# Mutating a nanobody against a Deinococcus CobW C-terminal domain-containing protein

Target, a CobW C-terminal domain-containing protein from Deinococcus: MISVSRTSALSTPNRRKSFTLEADQCLSLWGWQALTERIVTRPGHVLRVKGHLSLDAHPERLLVQAVRDVMTIEPTGQPRDNTCQLVVIGRDLNPSEEREFFARALTFQPSNPLARTGVAAER

Starting nanobody, numbered sequentially along the chain: QVQLQESGGGLVQAGGSLRLSCVASGRISSFNMVVWFRQAPGKERKFVAAISFLFTLYAESVKGRFTISRDNAKNTVHLQMNSLKPEDTAVYYCHSMDVSSYEEYWGKGTQVTVSS

Predicted structure:
Amino acid sequence: MISVSRTSALSTPNRRKSFTLEADQCLSLWGWQALTERIVTRPGHVLRVKGHLSLDAHPERLLVQAVRDVMTIEPTGQPRDNTCQLVVIGRDLNPSEEREFFARALTFQPSNPLARTGVAAER
Amino acid sequence: QVQLQESGGGLVQAGGSLRLSCVASGRISSFNMVVWFRQAPGKERKFVAAISFLFTLYAESVKGRFTISRDNAKNTVHLQMNSLKPEDTAVYYCHSMDVSSYEEYWGKGTQVTVSS
Repeated sequence: MISVSRTSALSTPNRRKSFTLEADQCLSLWGWQALTERIVTRPGHVLRVKGHLSLDAHPERLLVQAVRDVMTIEPTGQPRDNTCQLVVIGRDLNPSEEREFFARALTFQPSNPLARTGVAAER
Repeated sequence: QVQLQESGGGLVQAGGSLRLSCVASGRISSFNMVVWFRQAPGKERKFVAAISFLFTLYAESVKGRFTISRDNAKNTVHLQMNSLKPEDTAVYYCHSMDVSSYEEYWGKGTQVTVSS
């Protein structure tokens, strides 16, 4: 009962993959923090991230760009649309594992009732 | 266990400045996000600013007037508040979460009062 061919024989360090993380809902700030920590702890694997976010704590649609360990997040001036779409380019990534982590991050909510009462960024 | 303590609040006239501090007891990892919220009497708690290792983010109402910064050596986050307005009057809370353990930390708040 051998599964060696899945991991060692087919794995190449230079193979790059692109896949998309999508949601029709907002992320919490804490879900977003979890994603960013996953990105920065794997710099040899996640090479680029680009896309848009809706955060429940911010009223505007946010532009995200990451290359290696440098990330920017900027309000776009447009209202958030309660969607997230992030294109990830990386090496030796399993898209199913990344989508599973993202699905967990989407459900991540703080337990403090005050933090969960529809916090909104002020204008 | 991490505990947060805000300081630096007070009474100031419109146009003035205050600097809030949020000091953590215990270890906050370099990747933890610290968030300032504020709550005016009778209102829900609202996002003001956030800082993490990778980014800063501001509420539109404070952008250009407030600056969030971090001193990891002292486990301290600062909120420099300039050009204060009466609508900035609120109790200001700092907040952090350890995403590995999912534990949340809140300070007790510091009152900021801006008189016209």

All structures and binding effects described here are computed predictions, not measurements.

## F55W and M97A

All told, the F55W/M97A mutant is predicted to bind the target more strongly than the starting nanobody. In CDR2, Phe55 lies against target Trp32, Thr36 and Ile73, and the larger Trp55 also reaches Met71, plausibly filling this mostly nonpolar patch better. In CDR3, Ala97 gives up methionine's contacts with target Phe108 and Pro110 and only grazes Trp30.

The pose shifts: binder Ser52 gains a hydrogen bond to target Gln33, Phe53 meets target Val40, and Leu54 leaves target Thr36. Neither mutation can be credited alone. This mutant becomes the parent.

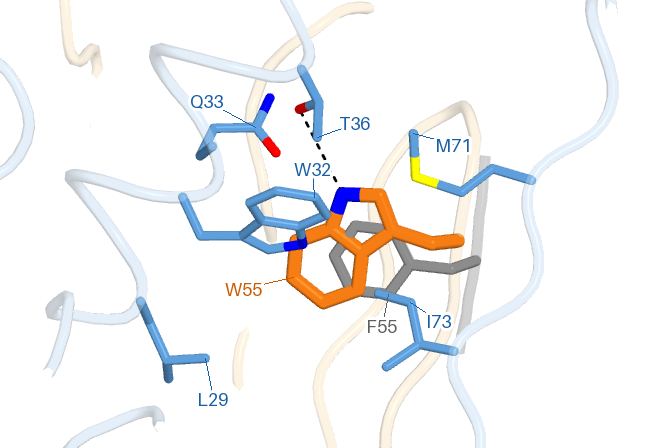
F55W beside target Trp32, Thr36, Met71 and Ile73, with the old side chain gray, the new one orange and target residues blue. Throughout, dashed lines are the polar contacts of just the one model drawn; the text goes by what most predictions agree on, which may be fewer bonds.

## W55D and E104M

W55D with E104M in the binder: predicted to be a far poorer binder than the parent. No reliable pose emerges. Aspartate puts a small, charged group where Trp55 covers nonpolar surface. In CDR3, methionine cannot reproduce the hydrogen bonds from Glu104 to the backbone of target Ser111 and Asn112. Either loss could matter, and the parent stays.

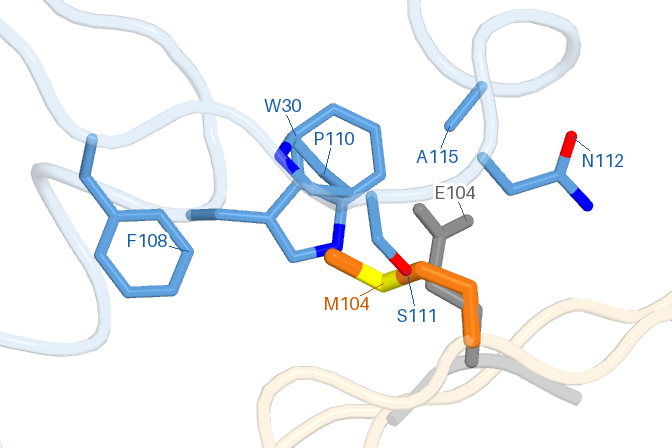
E104M, overlaid on the parent's pose, near target Pro110, Ser111 and Asn112.

## F53T and L57M

Summary for F53T with L57M, both in CDR2: a predicted setback. Phe53 rests on target Glu37 and Val40, whereas the shorter Thr53 finds no lasting contact. Leu57 sits against target His58 and Leu62; methionine keeps His58 but trades Leu62 for Leu29 and Leu55.

The binder moves, and Trp55 exchanges target Thr36 for Leu29. Binder Tyr58 loses its backbone hydrogen bond to target His58, and Val99 leaves target Gln33. Both mutations are dropped.

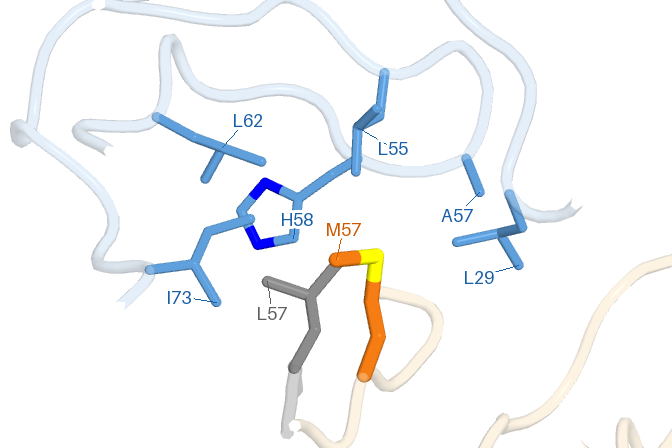
L57M among target Leu29, Leu55, His58 and Leu62.

## F31H and Y102Q

Carrying F31H and Y102Q, the modelled complex appears as stable as the parent's. In CDR1, His31 loses phenylalanine's packing against target Glu37 but keeps the hydrogen bond to Gln33, which uses the binder's backbone. In CDR3, Gln102 lacks the tyrosine's contact with target Phe108. Both ring contacts seem dispensable, and the parent is unchanged.

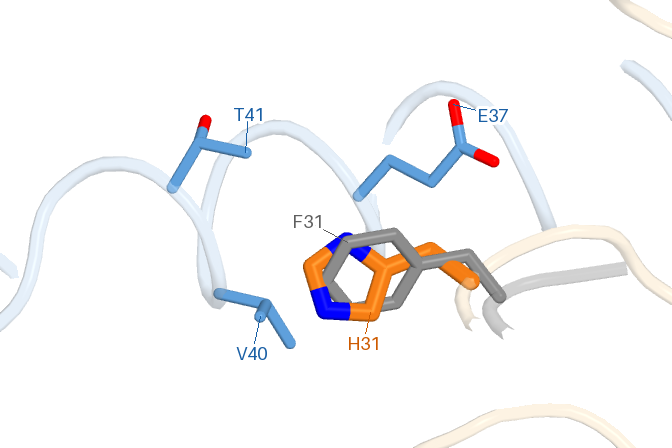
F31H near target Glu37, Val40 and Thr41.

## L54W

After L54W in CDR2, predicted binding remains comparable. Leucine touches target Val40 and Met71, while tryptophan lies over Glu37 and Val40. In the shifted pose, binder Trp55 gains a hydrogen bond to target Gln33, but Phe31 and Val99 lose their contacts with that residue, and Phe53 leaves target Val40. Gains and losses may cancel. Leu54 stays.

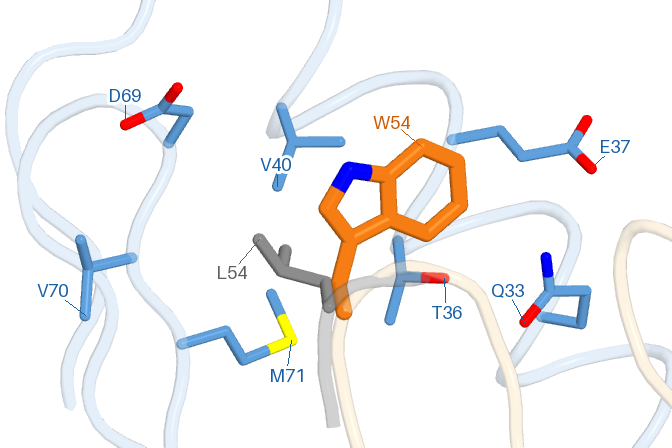
L54W near target Glu37, Val40 and Met71.

## S101R

With S101R in CDR3, the binder is expected to hold the target more tightly. Neither serine nor arginine makes a persistent contact with the target, so the contacts do not explain the gain. An effect on loop shape or overall charge is conceivable but unproven. Arg101 joins Trp55 and Ala97 in the new parent.

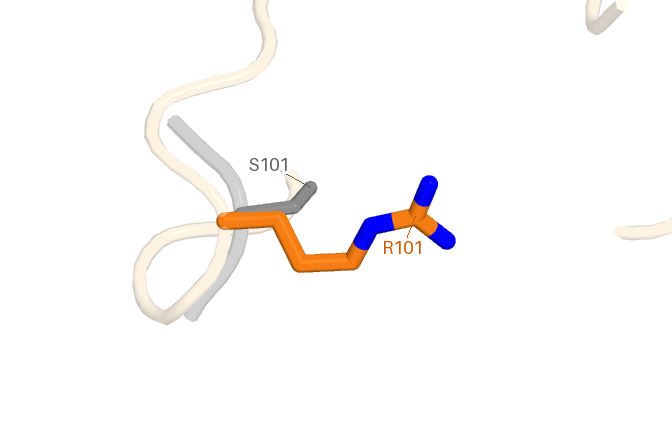
S101R, with no target residue close enough to draw.

## V34M and T56K

Overall, the V34M/T56K mutant is predicted to bind no differently. Position 34 in CDR1 has no regular target contact as valine or methionine. In CDR2, Thr56 only brushes target Ile73, and lysine loses even that. Little appears to be at stake at either site, and neither mutation is kept.

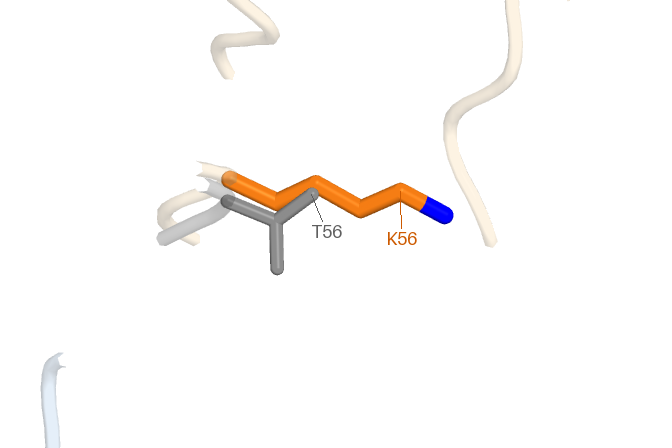
T56K, with no target residue near enough to show.

## W55E and L57T

W55E with L57T: predicted to bind much more weakly than the parent. The mutant has no dependable pose. In this parent, Trp55 spreads over target Leu29, Trp32, Thr36, Met71 and Ile73 and hydrogen-bonds to Thr36. Glutamate would bring a charge into that patch, while threonine offers less nonpolar surface than leucine to target His58 and Leu62. The result echoes the W55D mutant, though neither isolates position 55. Both mutations are discarded.

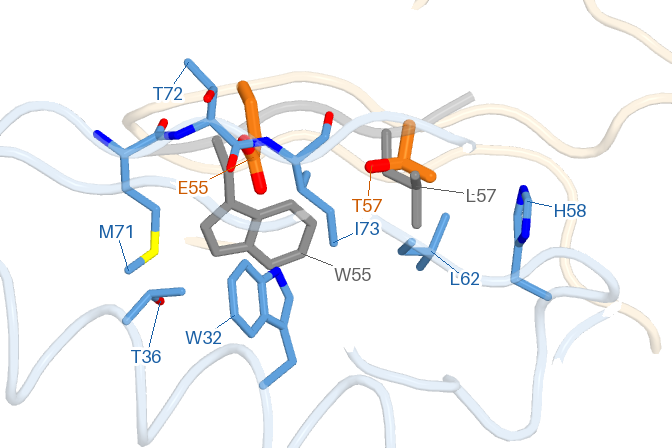
W55E and L57T near target Trp32, Thr36, His58, Leu62, Met71 and Ile73.

## L57M

Summary for L57M on its own: a large predicted setback. Methionine again keeps target His58 and loses Leu62, this time reaching Leu29, Leu55 and Ile73. Touching more of the target does not help. The branched shape of leucine may fit against target His58 and Leu62 in a way that a flexible, unbranched chain cannot. Leu57 stays.

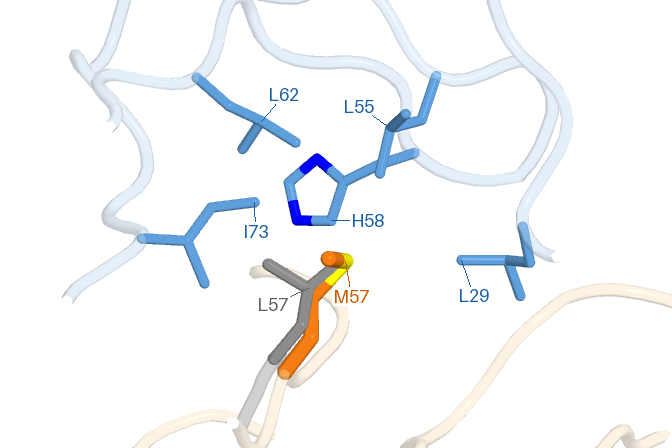
L57M beside target Leu29, Leu55, His58, Leu62 and Ile73.

## Y58W

With Y58W in CDR2, the computed complex looks about as stable as the parent's. Both residues hydrogen-bond to target His58 through their backbone, which probably makes the ring's identity unimportant. Binder Val99 and Ser100 pick up hydrogen bonds to target Glu37 without an evident benefit. Tyr58 is retained.

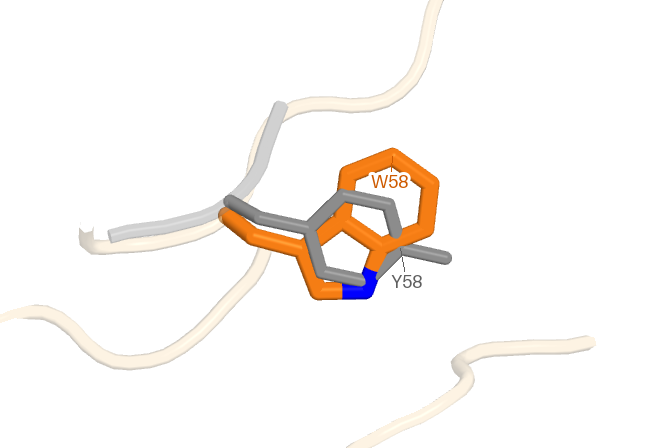
Y58W, with no target residue within drawing range.

## L54F and A97S

After L54F and A97S, predicted binding deteriorates. Phe54 keeps leucine's contacts with target Val40 and Asp69 but loses Met71. The more polar Ser97 only skims target Trp30, against which alanine packs. The pose shifts, bringing framework Phe37 onto that tryptophan. Since L54W also loses Met71 at no clear cost, A97S may be responsible, but the pair does not settle this. The parent stands.

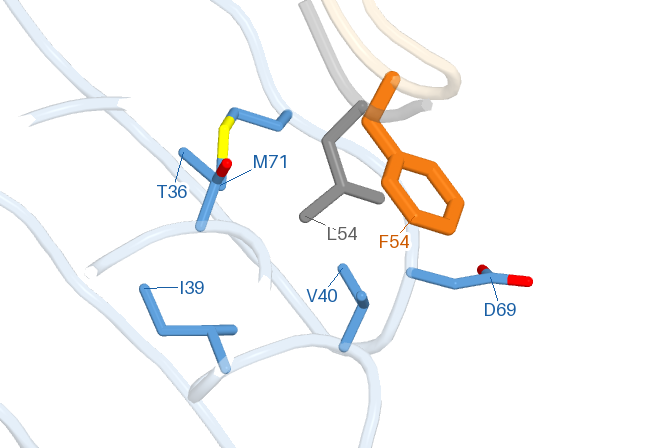
L54F near target Val40, Asp69 and Met71.

## Y102W

Once Y102W is introduced, the binder is expected to hold the target more loosely. Tyr102 makes only glancing contact with target Phe108 in this parent. Tryptophan packs against it properly, but the pose moves. Glutamine was tolerated here earlier, alongside F31H, so the contact seems to be worth little, and accommodating a larger ring may disturb the fit elsewhere. Tyr102 stays.

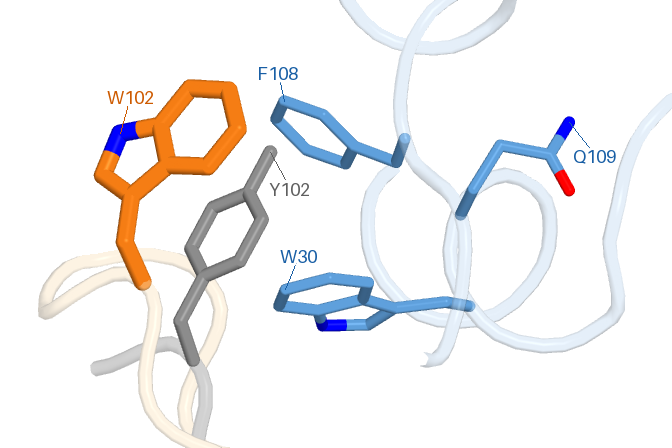
Y102W near target Trp30, Phe108 and Gln109.

## L57D

All told, the L57D mutant is predicted to bind far more weakly. It yields no trustworthy pose. Aspartate is branched like leucine, but its charge would be costly to bury against target His58 and Leu62. Together with L57M, this suggests that the site needs both leucine's shape and its nonpolar character. The parent is kept.

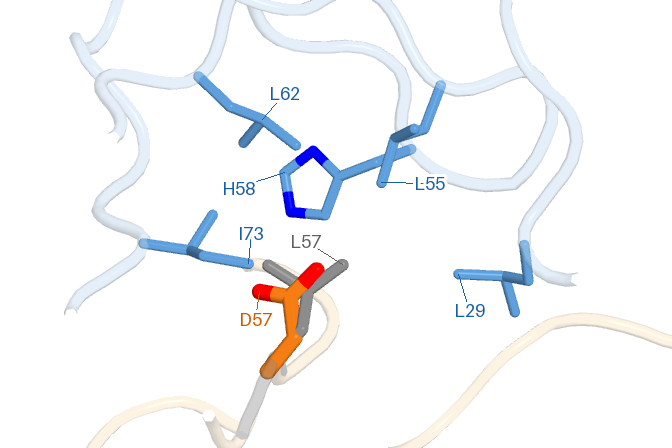
L57D, overlaid on the parent's pose, near target Leu55, His58 and Leu62.

## E104I and Y105N

E104I with Y105N, both in CDR3: expected to bind on par with the parent. Ile104 keeps glutamate's contact with target Pro110 but loses Trp30 and the hydrogen bond to the Ser111 backbone. Position 105 makes no stable contact either way. Elsewhere, binder Ser100 gains hydrogen bonds to target Glu37, and Ala97 slips off target Trp30.

Glu104 thus seems replaceable, which points to W55D as the likelier problem in the W55D/E104M mutant. Neither mutation is carried forward.

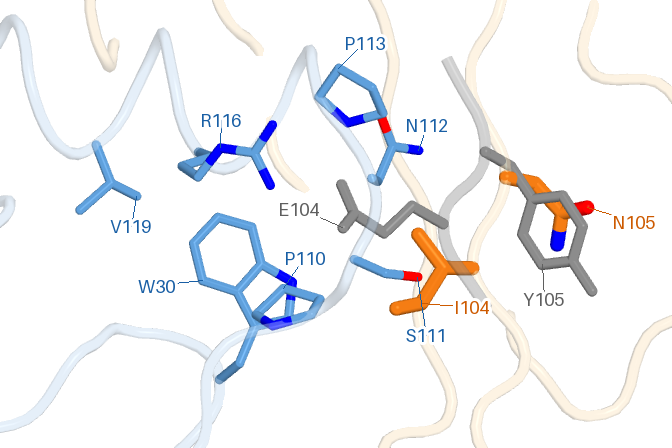
E104I and Y105N near target Trp30, Pro110, Ser111 and Asn112.

## F31L and F53Y

Summary for F31L with F53Y: a predicted improvement. In this parent, neither phenylalanine holds a consistent target contact. Leu31 regains the backbone hydrogen bond to target Gln33, and both Leu31 and Tyr53 settle against target Val40. Binder Phe37 meets target Trp30 as Ala97 eases away from it, and Ser100 hydrogen-bonds to target Glu37.

Covering the nonpolar Val40 from both CDR1 and CDR2 may account for the gain, though the mutations are not tested separately. Both enter the parent.

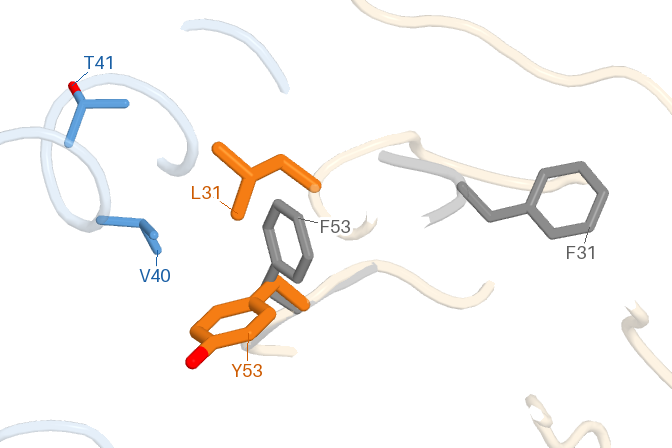
F31L and F53Y near target Val40 and Thr41, with the earlier binder overlaid on the new pose.

## L31F and A97N

Carrying L31F and A97N, the modelled complex appears less stable than the parent's. Phe31 keeps the contacts with target Gln33 and Val40 and adds Glu37. Asn97 presses on target Trp30, where alanine only grazes Trp30 and Glu37. Meanwhile, binder Phe37 loses target Trp30, Val99 loses target Ala34, and Ser100 loses its hydrogen bond to target Glu37. The bulkier side chains may displace their neighbors, but their effects cannot be separated. Both are dropped.

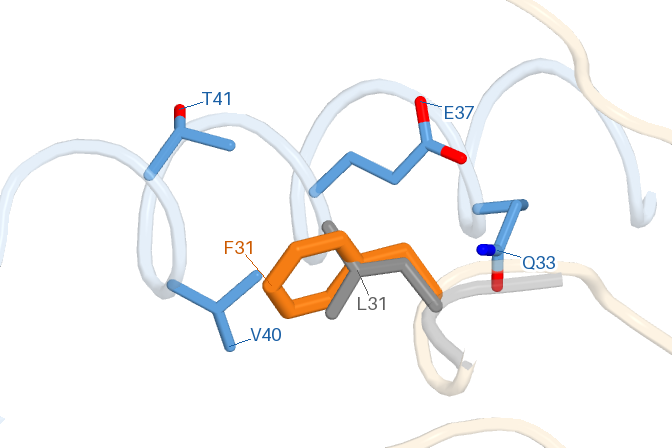
L31F near target Gln33, Glu37, Val40 and Thr41.

## The final design

The best design carries F31L, F53Y, F55W, M97A and S101R. It is predicted to bind far better than the starting nanobody, with a confidently modelled interface.

Final sequence: QVQLQESGGGLVQAGGSLRLSCVASGRISSLNMVVWFRQAPGKERKFVAAISYLWTLYAESVKGRFTISRDNAKNTVHLQMNSLKPEDTAVYYCHSADVSRYEEYWGKGTQVTVSS

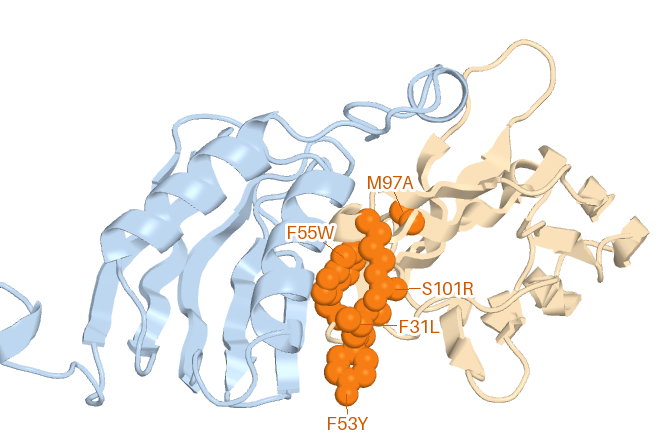
The whole final complex, with the target pale blue, the binder pale orange and the side chains that differ from the start as orange spheres.

## What the target wants from a binder

The predictions favor nonpolar coverage of the target's helical surface from Leu29 to Val40 and the neighboring strands, led by CDR2. Binder position 55 suits a large aromatic, with tryptophan spanning target Trp32, Thr36, Met71 and Ile73. Position 57 wants leucine against target His58 and Leu62. Leu31, Tyr53 and Leu54 gather around target Val40, while binder Met33, Val35, Phe37, Phe47, His95 and Val99 cover the area of target Leu29 and Trp30.

Polar support comes from binder Ser52 and the Leu31 backbone at target Gln33, Ser100 at target Glu37, the Tyr58 backbone at target His58, and a salt bridge from Lys63 to target Glu74. Arg101 is favored for reasons the contacts do not reveal.

The predictions argue against methionine or aspartate at binder position 57 and tryptophan at 102. On the less direct evidence of paired mutations, they also disfavor acidic residues at 55 and polar replacements for Ala97. Positions 34, 56, 58, 104 and 105 appear tolerant of the substitutions that leave the pose intact. Added contacts alone are a poor guide: a side chain seems to help when it fits without unsettling the rest of the interface.